User: The target is the 3-hydroxyacyl-CoA dehydrogenase NAD-binding domain-containing protein from Actinomycetes, possibly one domain of a longer chain.
Target sequence: MTEKECAVTVERVGVVGAGQMGAGIAEVCARAHVDVLVCEQTRELTTAGRARILRSLDRGVSSGKITERERDHAARRLRFTSDL
The starting binder is an antibody Fv, with H: and L: residues numbered sequentially along each chain. Starting VH and VL: VH: DVQLQESGPSLVKPSQTLSLTCSVTGDVLLVYKLSWIRKFPGNRLEYMGYVYYDGDTFYNPSLKSRISITRDTSKNQYYLDLNSVTTEDTATYYCANEGLDYWGQGTLVTVSA VL: DIVLTQSPATLSVTPGNSVSLSCRASQSVDEVLHWYQQKSHESPRLLIKYAEERMSGIPSRFRGRGRGTRFRLSINSVETEDFGMYFCQQRKNELLTFGGGTKLEIK

Predicted complex (target, then binder):
Amino acid sequence: MTEKECAVTVERVGVVGAGQMGAGIAEVCARAHVDVLVCEQTRELTTAGRARILRSLDRGVSSGKITERERDHAARRLRFTSDL
Amino acid sequence: DVQLQESGPSLVKPSQTLSLTCSVTGDVLLVYKLSWIRKFPGNRLEYMGYVYYDGDTFYNPSLKSRISITRDTSKNQYYLDLNSVTTEDTATYYCANEGLDYWGQGTLVTVSA
Amino acid sequence: DIVLTQSPATLSVTPGNSVSLSCRASQSVDEVLHWYQQKSHESPRLLIKYAEERMSGIPSRFRGRGRGTRFRLSINSVETEDFGMYFCQQRKNELLTFGGGTKLEIK
Repeated sequence: MTEKECAVTVERVGVVGAGQMGAGIAEVCARAHVDVLVCEQTRELTTAGRARILRSLDRGVSSGKITERERDHAARRLRFTSDL
Repeated sequence: DVQLQESGPSLVKPSQTLSLTCSVTGDVLLVYKLSWIRKFPGNRLEYMGYVYYDGDTFYNPSLKSRISITRDTSKNQYYLDLNSVTTEDTATYYCANEGLDYWGQGTLVTVSA
Repeated sequence: DIVLTQSPATLSVTPGNSVSLSCRASQSVDEVLHWYQQKSHESPRLLIKYAEERMSGIPSRFRGRGRGTRFRLSINSVETEDFGMYFCQQRKNELLTFGGGTKLEIK
């Protein structure tokens, strides 16, 4: 008898701030197949945060930590907003 | 949806610097890394390198001493400088996004005396 | 550098017939092999990524297969708009490389 009948999974998370800590959290969650909404105060901050996260995923590919396909799938789970 | 467009001179003299601009419009937030690729006469494609939004770069080792790729994020523009050109640098030059699924139209640069 | 060798260099076909293009890598690129089409005076167009994934809007007559060092692009029932150059491209490392291309032309 498995316990799969009552499993609870995390499907979505919100991350406030995409500085170094927030970017790391967003990346880990997206790589774990969780939909991520990243919130920043301005459009400029969302642009910088998005670039930080995607560069970190790219470094994972070049270091062999993840594949290109895994990087693409993680990137697709990230959404960004500055609408507080 | 993003649009990329190369611009710059079509004729450069040997020993000069080839300088091109890639302008990004549309969904500019989709471009965090910009690549330059060239196609020689005879259909050989060569990856030249990239620059990230924060200025970090990678250059093809065959070009490393001559190439500089930069950007101006306030203008959504990316730049290619190739120093000390020879006739062997005659090619069509393209810019492309990280996934190489959006390309500019290409610009032919001829290196001739 | 990872060298990609495409064959044949030129492939002549009558519209309606099917063809298969070959790309061979000098070392394993896993599935990180992409196919591009380039028609005269146009930019390269990404057809297939990761060996087998068609891009949005690419007809189902295009099919990629392969992993490791041997890859093929099949075009079932070639149409007149399919003529042009086809390139394979690898992204296993930061120095991206392209195959020498296969020219698909009308017989």
All structures and binding effects discussed here are computed; none has been measured. The first candidate carries one replacement in CDR-H2, H:Y53W. What does it do?

Model: In the parent, which is the starting design, H:Y53 rests against the target's T47. The calculation sees no real difference between tyrosine and tryptophan here, so the parent stays. H:W53 reaches further, covering T47, A48 and A51, but elsewhere L:Y50 loses its hydrogen bond to D72. The wider aromatic surface may simply be offset by that loss.

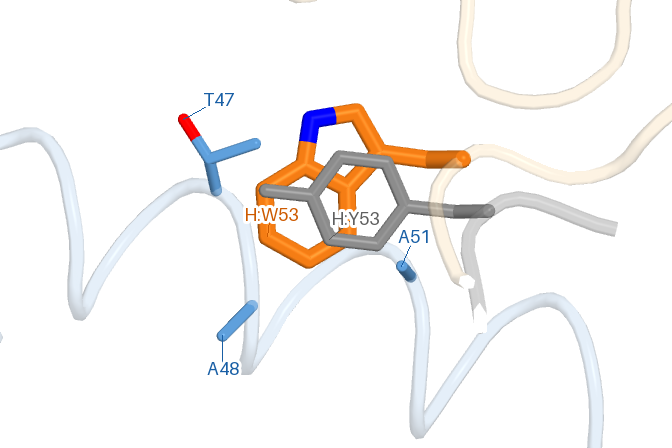
Close-up of H:Y53W, with the old side chain in gray, the new one in orange and the target's T47, A48 and A51 in blue. These views use one predicted model apiece and draw its polar contacts as dashes; the text follows the consensus of the predictions, so the two can differ.

User: The next candidate combines H:V28Y and H:L29P in CDR-H1 with L:N93S in CDR-L3. What did those residues touch, and how does the set fare?

Model: H:L29 lies on T47, and its backbone hydrogen-bonds to R50. H:V28 and L:N93 have no lasting contact with the target. Together, the three replacements are favored by the calculation, and all three enter the parent. H:Y28 only grazes R43, while H:P29 and L:S93 hold nothing steadily. Around them, H:Y53 now also covers A48, H:E98 forms a salt bridge with R50, and L:E53 forms one with R76. L:Y50 loses its hydrogen bond to D72, and L:R91 its salt bridge with E68. The new acid-arginine pairs probably help, but no single replacement can take the credit.

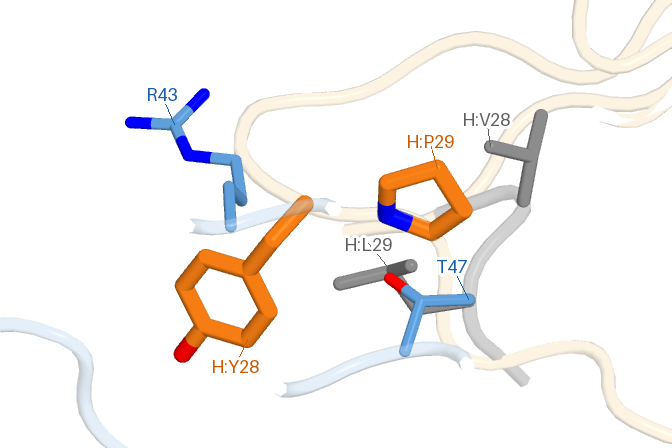
Close-up of H:V28Y and H:L29P, with the target's R43 and T47.

User: From that new parent, H:G99D puts an acid in CDR-H3. Does it matter?

Model: H:G99 has no steady contact with the target. With aspartate there, the candidate is more likely to bind, by the model, and H:G99D is carried forward. H:D99 forms a salt bridge with R71, while H:D54 gives up its packing against R55. As this is a lone replacement, the gain belongs to it, and the likely reason is the attraction between opposite charges.

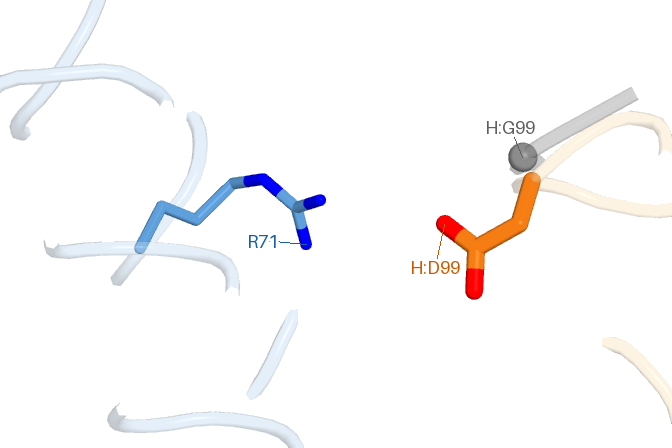
Close-up of H:G99D, with the target's R71.

User: Now L:Y50P, in CDR-L2. What is at stake?

Model: L:Y50 lies across E68, R69 and D72 and hydrogen-bonds to E68. Proline there is disfavored by the calculation, so the parent is unchanged. L:P50 keeps only E68. On the heavy chain, H:Y32 shifts from D58 towards R50 and R71, H:K33 loses its salt bridge with D58, and H:L30 picks up T47. Proline offers neither tyrosine's aromatic face nor its hydroxyl, which probably explains the loss.

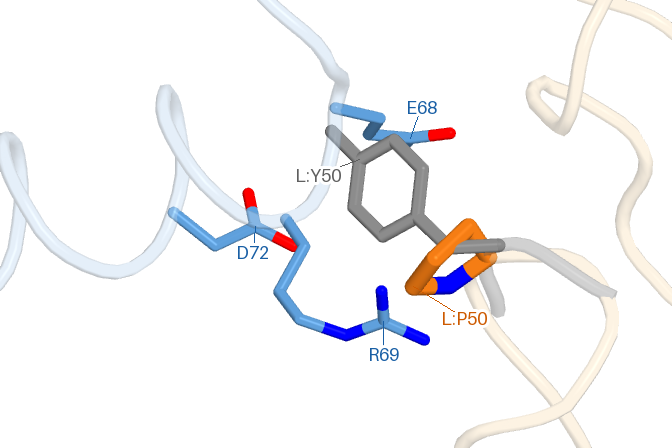
Close-up of L:Y50P, the old binder laid onto the new pose, with the target's E68, R69 and D72.

User: Suppose H:Y52N in CDR-H2 is paired with L:E94Q in CDR-L3?

Model: H:Y52 packs against R55 and hydrogen-bonds to D58; L:E94 has no steady contact. By the model, this pair binds about as well as the parent, which stays in place. Neither new residue holds the target steadily. H:Y32 leaves D58 and lies on R55, joined there by H:D54. The backbone of H:D27 gains a hydrogen bond to R43, while H:P29 comes away from R50. These neighboring contacts may compensate for the lost tyrosine.

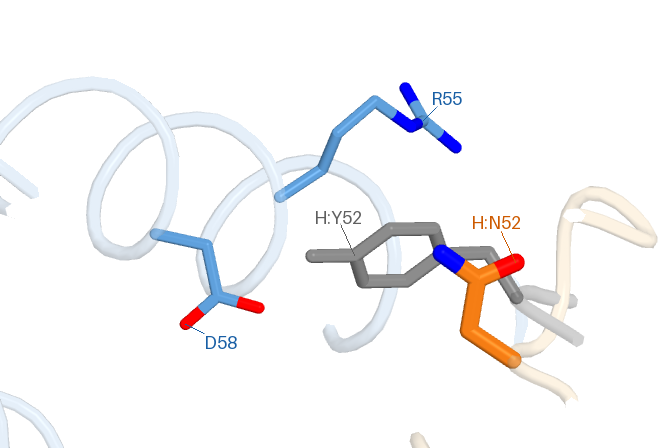
Close-up of H:Y52N, with the target's R55 and D58.

User: The next candidate has H:D56S in CDR-H2, L:Y50P in CDR-L2 and L:R91E in CDR-L3. What does the calculation say?

Model: H:D56 packs against R55 and forms a salt bridge with it. L:Y50 covers E68, R69 and D72, and L:R91 lightly touches E68. The trio is far less likely to bind, by the model, and is not adopted. No trustworthy arrangement emerges, so there are no new contacts to interpret. L:Y50P was already unfavorable alone and may contribute here, but the shares of the other two cannot be separated.

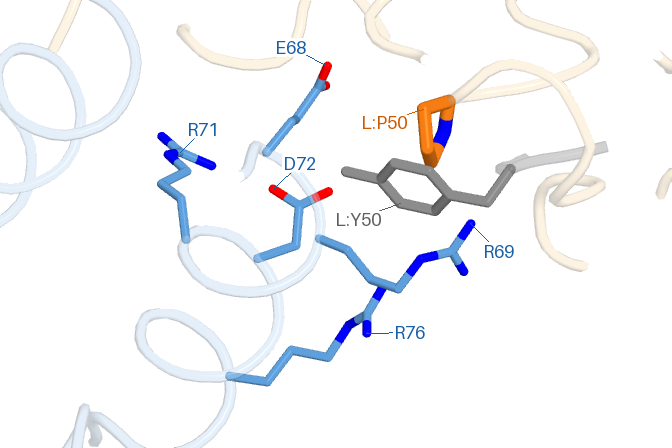
Close-up of L:Y50P, with the target's E68, R69, R71, D72 and R76.

User: What about H:Y28V in CDR-H1 together with L:V32G in CDR-L1?

Model: In the parent, H:Y28 now rests on R43, and L:V32 sits against E68. The calculation disfavors the pair, and the parent stands. H:V28 makes only slight contact with R43, and L:G32 none at all. H:Y52 gains packing on D58, and L:Y50 gains a hydrogen bond to the backbone of E68. Smaller side chains at both sites probably cover the target less well, though the result doesn't show which matters more.

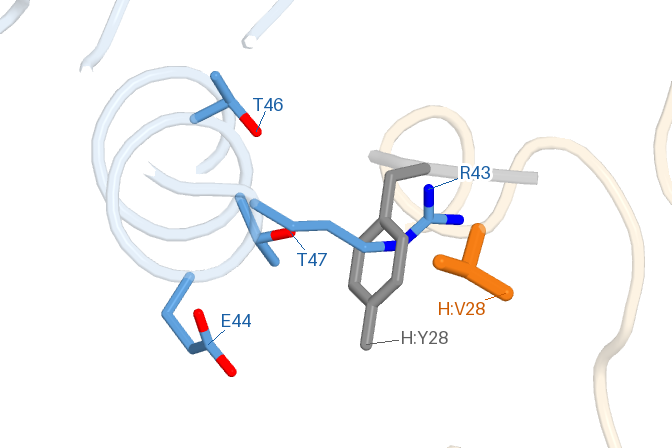
Close-up of H:Y28V, with the target's R43, E44, T46 and T47.

User: And H:Y28K, H:D54T and L:R91G, tried together?

Model: H:Y28 lies on R43, H:D54 forms a salt bridge with R55, and L:R91 has a faint contact with E68. This candidate is strongly disfavored by the calculation, so nothing carries over. The model gives no dependable pose. Lysine would bring positive charge near R43, and threonine cannot replace aspartate's charge opposite R55. Either could contribute, but the combination doesn't assign blame.

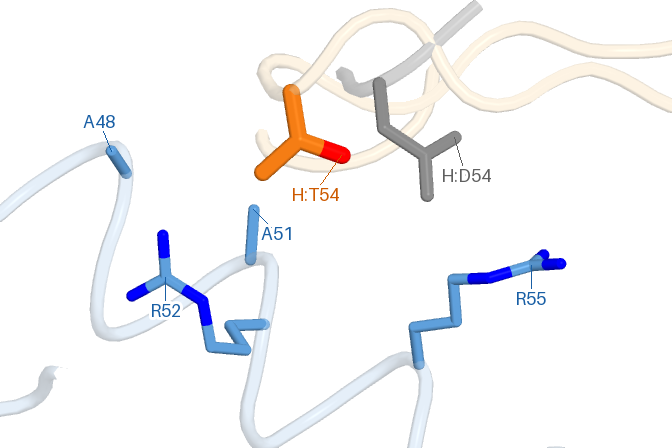
Close-up of H:D54T, with the target's A48, A51, R52 and R55.

User: Take a single replacement in CDR-H1, H:Y32L. How much does that tyrosine matter?

Model: H:Y32 packs against A51, L54 and D58 and hydrogen-bonds to D58. With leucine, the candidate is far less likely to bind, by the model, and the parent keeps its tyrosine. H:L32 still covers A51 and L54 and adds R50, but loses D58. H:E98 also drops its salt bridge with R50, the backbone of H:L30 its hydrogen bond to R50, and H:Y53 its contact with A51. A new salt bridge between H:D56 and R59 doesn't make up for this. Leucine is greasy enough for A51 and L54, but its side chain cannot hydrogen-bond, a likely part of the problem.

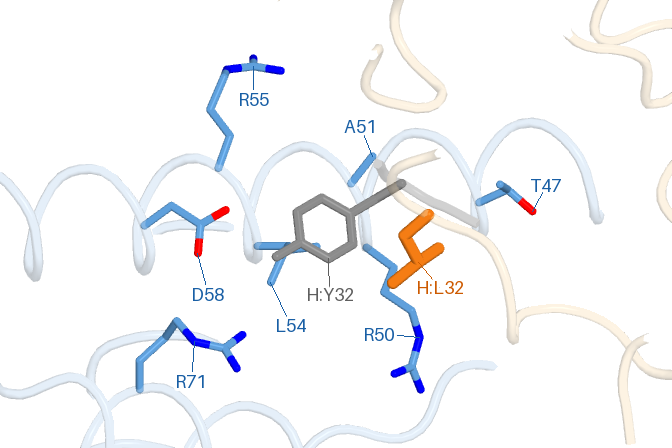
Close-up of H:Y32L, with the target's T47, R50, A51, L54, R55, D58 and R71.

User: The next one keeps some polarity at that position: H:Y32H, with H:L30D also in CDR-H1 and L:V32K in CDR-L1. Where does it land?

Model: Besides the H:Y32 contacts just described, the backbone of H:L30 hydrogen-bonds to T47 and R50, and L:V32 rests on E68. The set is heavily disfavored by the calculation, and the parent remains. Yet H:H32 keeps A51, L54 and the hydrogen bond to D58, the backbone of H:D30 keeps R50, and L:K32 stays on E68. Two salt bridges do vanish, H:K33 with D58 and L:E53 with R76. Those losses may contribute, but the contacts don't fully explain so large a drop.

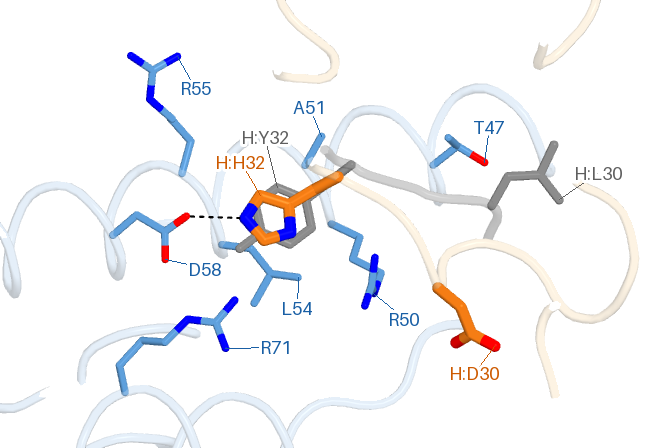
Close-up of H:L30D and H:Y32H, with the target's T47, R50, A51, L54, R55, D58 and R71.

User: Now H:Y52N on its own, without the light-chain change it came with earlier?

Model: H:Y52 still packs on R55 and hydrogen-bonds to D58 in the parent. Alone, the replacement is again neutral by the calculation, and the parent is kept. H:N52 has no steady contact, while H:Y32 and H:D54 move onto R55, and H:Y32 gives up D58. L:Y50 gains a hydrogen bond to the backbone of E68. As before, neighbors seem to cover for the missing side chain.

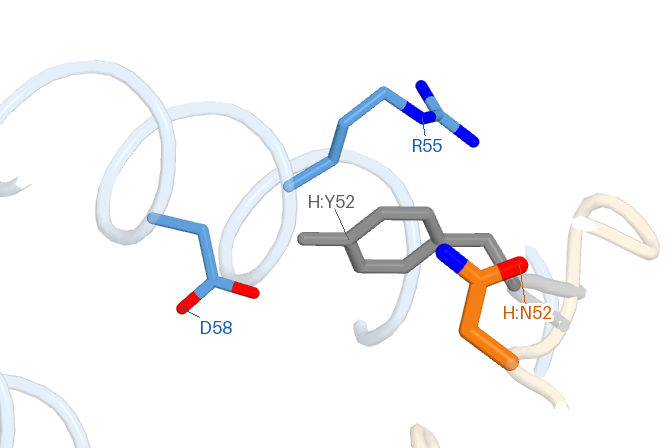
Close-up of H:Y52N alone, with the target's R55 and D58.

User: In CDR-L2, L:Y50W keeps an aromatic ring where proline was tried. What changes?

Model: L:Y50 packs on E68, R69 and D72 and hydrogen-bonds to E68. Tryptophan leaves predicted binding essentially level, so tyrosine stays. L:W50 covers the same three residues, with its hydrogen bond now to D72. Elsewhere, H:K33 loses its salt bridge with D58, and L:V32 its contact with E68. A large aromatic side chain with some polarity seems to be what suits this spot.

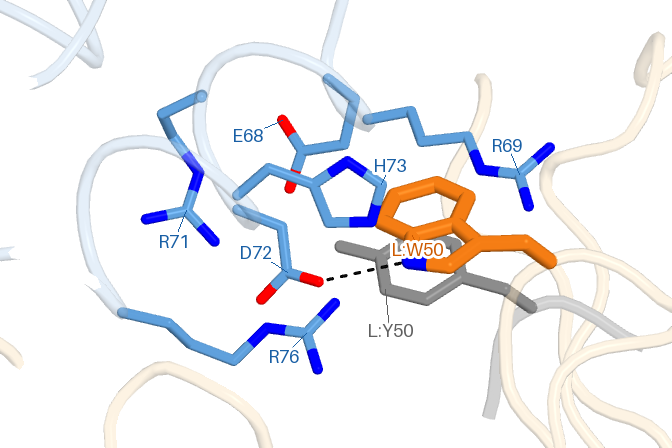
Close-up of L:Y50W, with the target's E68, R69, R71, D72, H73 and R76.

User: How about three heavy-chain replacements together: H:Y32E in CDR-H1, with H:Y53R and H:D54E in CDR-H2?

Model: H:Y32 holds A51, L54 and D58, H:Y53 covers T47, A48 and A51, and H:D54 pairs with R55. By the model, the trio is far less likely to bind, and the parent stands. No reliable pose results. Two aromatic residues give way to charged ones over a patch that includes A48, A51 and L54, a plausible mismatch, though the three effects can't be told apart.

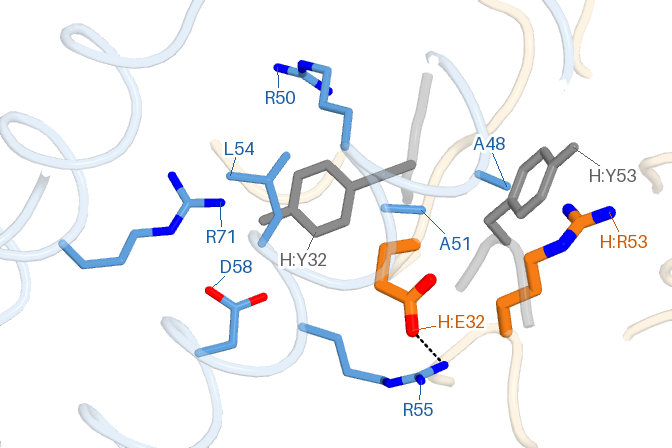
Close-up of H:Y32E and H:Y53R, with the target's A48, R50, A51, L54, R55, D58 and R71.

User: And H:P29E, a single change in CDR-H1?

Model: H:P29 now packs against T47, R50 and F80. The calculation rates glutamate about equal to it, so proline stays. H:E29 forms a salt bridge with R43, keeps T47, and makes a backbone hydrogen bond to R50, but leaves F80. The charge attraction probably balances the packing given up.

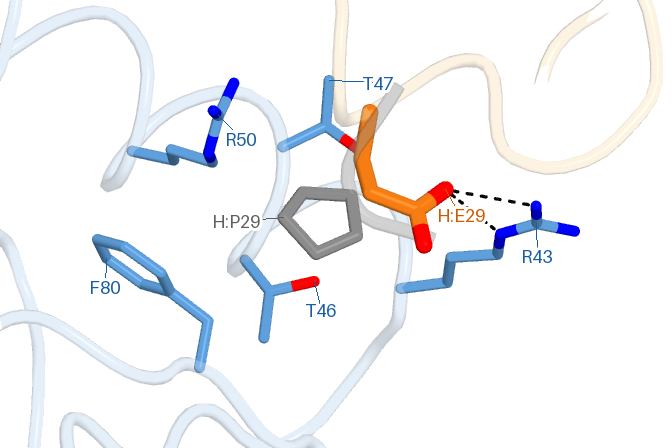
Close-up of H:P29E, with the target's R43, T46, T47, R50 and F80.

User: What if that position becomes tyrosine, H:P29Y, alongside H:Y52F in CDR-H2 and L:R91F in CDR-L3?

Model: The parent has H:P29 on T47, R50 and F80, H:Y52 on R55 with a hydrogen bond to D58, and L:R91 just brushing E68. The calculation comes down hard against this set, and none of it is kept. H:Y29 moves to R43 and T46, H:F52 keeps R55 but not the hydrogen bond to D58, and L:F91 touches E68 no better than arginine did. H:K33 also loses its salt bridge with D58. Since H:Y52N was tolerated, losing the tyrosine's hydrogen bond is unlikely to be the whole story, and the cause stays unresolved.

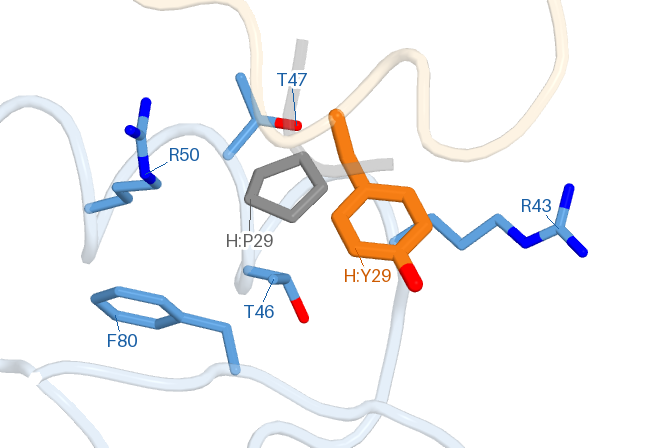
Close-up of H:P29Y, with the target's R43, T46, T47, R50 and F80.

User: Then H:Y52W, alone, at that same CDR-H2 position?

Model: The tyrosine it replaces packs on R55 and hydrogen-bonds to D58. Tryptophan makes the candidate far less likely to bind, by the model, and the parent keeps H:Y52. The calculation finds no convincing pose. Because the smaller asparagine was tolerated, tryptophan's bulk is the likelier culprit, though without a pose that remains a guess.

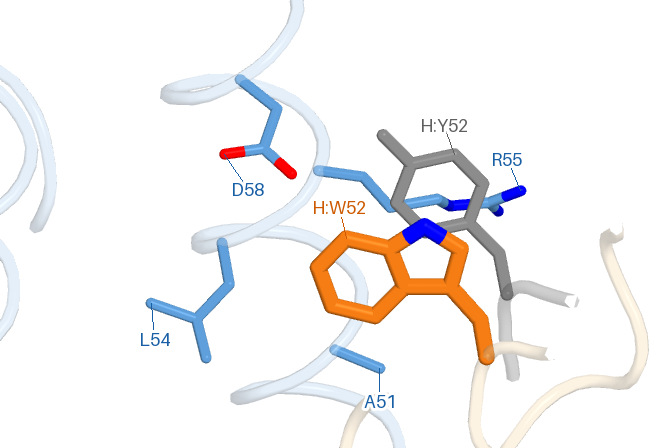
Close-up of H:Y52W, with the target's A51, L54, R55 and D58.

User: The next candidate pairs H:D27S in CDR-H1 with L:V32D in CDR-L1. The second puts an acid near E68. How does it do?

Model: H:D27 has no steady contact, and L:V32 rests on E68. The pair is favored by the calculation, and both replacements join the parent. H:S27 still touches nothing steadily, and L:D32 does sit near the like-charged E68. H:Y28 gains E44, but three salt bridges disappear: H:K33 with D58, H:D99 with R71, and L:K49 with D72. The contacts don't explain the gain, and neither replacement can be credited alone.

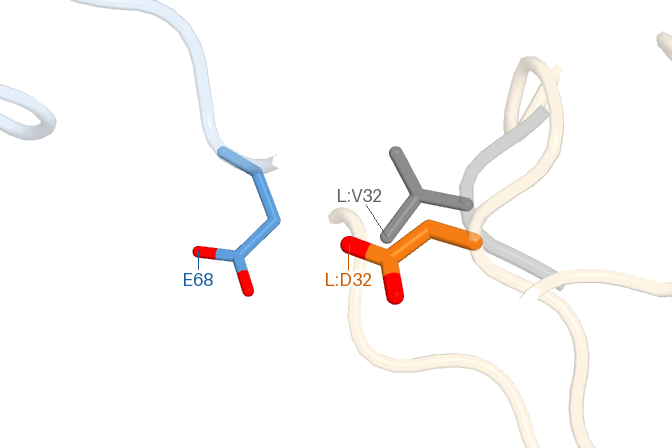
Close-up of L:V32D, with the target's E68.

User: What is the overall best design, then?

Model: It is this last parent, carrying H:D27S, H:V28Y, H:L29P, H:G99D, L:V32D and L:N93S. By the model, it is far more likely to bind than the starting design.
Final VH and VL: VH: DVQLQESGPSLVKPSQTLSLTCSVTGSYPLVYKLSWIRKFPGNRLEYMGYVYYDGDTFYNPSLKSRISITRDTSKNQYYLDLNSVTTEDTATYYCANEDLDYWGQGTLVTVSA VL: DIVLTQSPATLSVTPGNSVSLSCRASQSVDEDLHWYQQKSHESPRLLIKYAEERMSGIPSRFRGRGRGTRFRLSINSVETEDFGMYFCQQRKSELLTFGGGTKLEIK

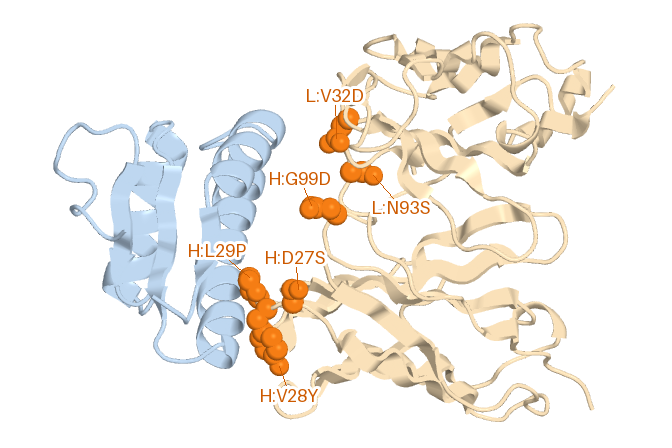
The whole final complex, with the target in pale blue, the binder in pale orange, and the side chains that differ from the start as orange spheres.

User: So what does this target want from a binder?

Model: It presents helices rich in arginine, with a few acids and a small greasy patch among them. The predictions favor acids facing the arginines. H:D54 and H:D56 pair with R55, H:E98 with R50, and L:E31 and L:E53 with R69, L:E53 also reaching R76. Replacing H:D54 or H:D56 appeared only in combinations that fared far worse, so their individual weight is unproven. H:G99D helped on its own, although its salt bridge with R71 is absent from the final model.

The clearest single requirement is tyrosine at H:32, which joins the greasy A51 and L54 to the polar D58; leucine alone was heavily disfavored. L:50 wants a large aromatic side chain: tyrosine and tryptophan rank alike, and proline is worse. H:52 accepts tyrosine or asparagine but not tryptophan. At H:53, an aromatic residue suits T47, A48 and A51, and tryptophan matched tyrosine in the starting design.

At the edge, H:Y28 lies on R43 and E44, and H:29 tolerates proline or glutamate. H:Y28, H:P29 and L:D32 all arrived in favorable combinations, so their separate value is uncertain.

What to avoid, by these predictions, is proline at L:50, excess bulk at H:52 and the loss of tyrosine at H:32. Positive charge facing the arginines also looks unwise, though H:Y28K and H:Y53R were tried only alongside other changes. Contacts alone are an imperfect guide, too: some candidates kept many of them and still fared badly.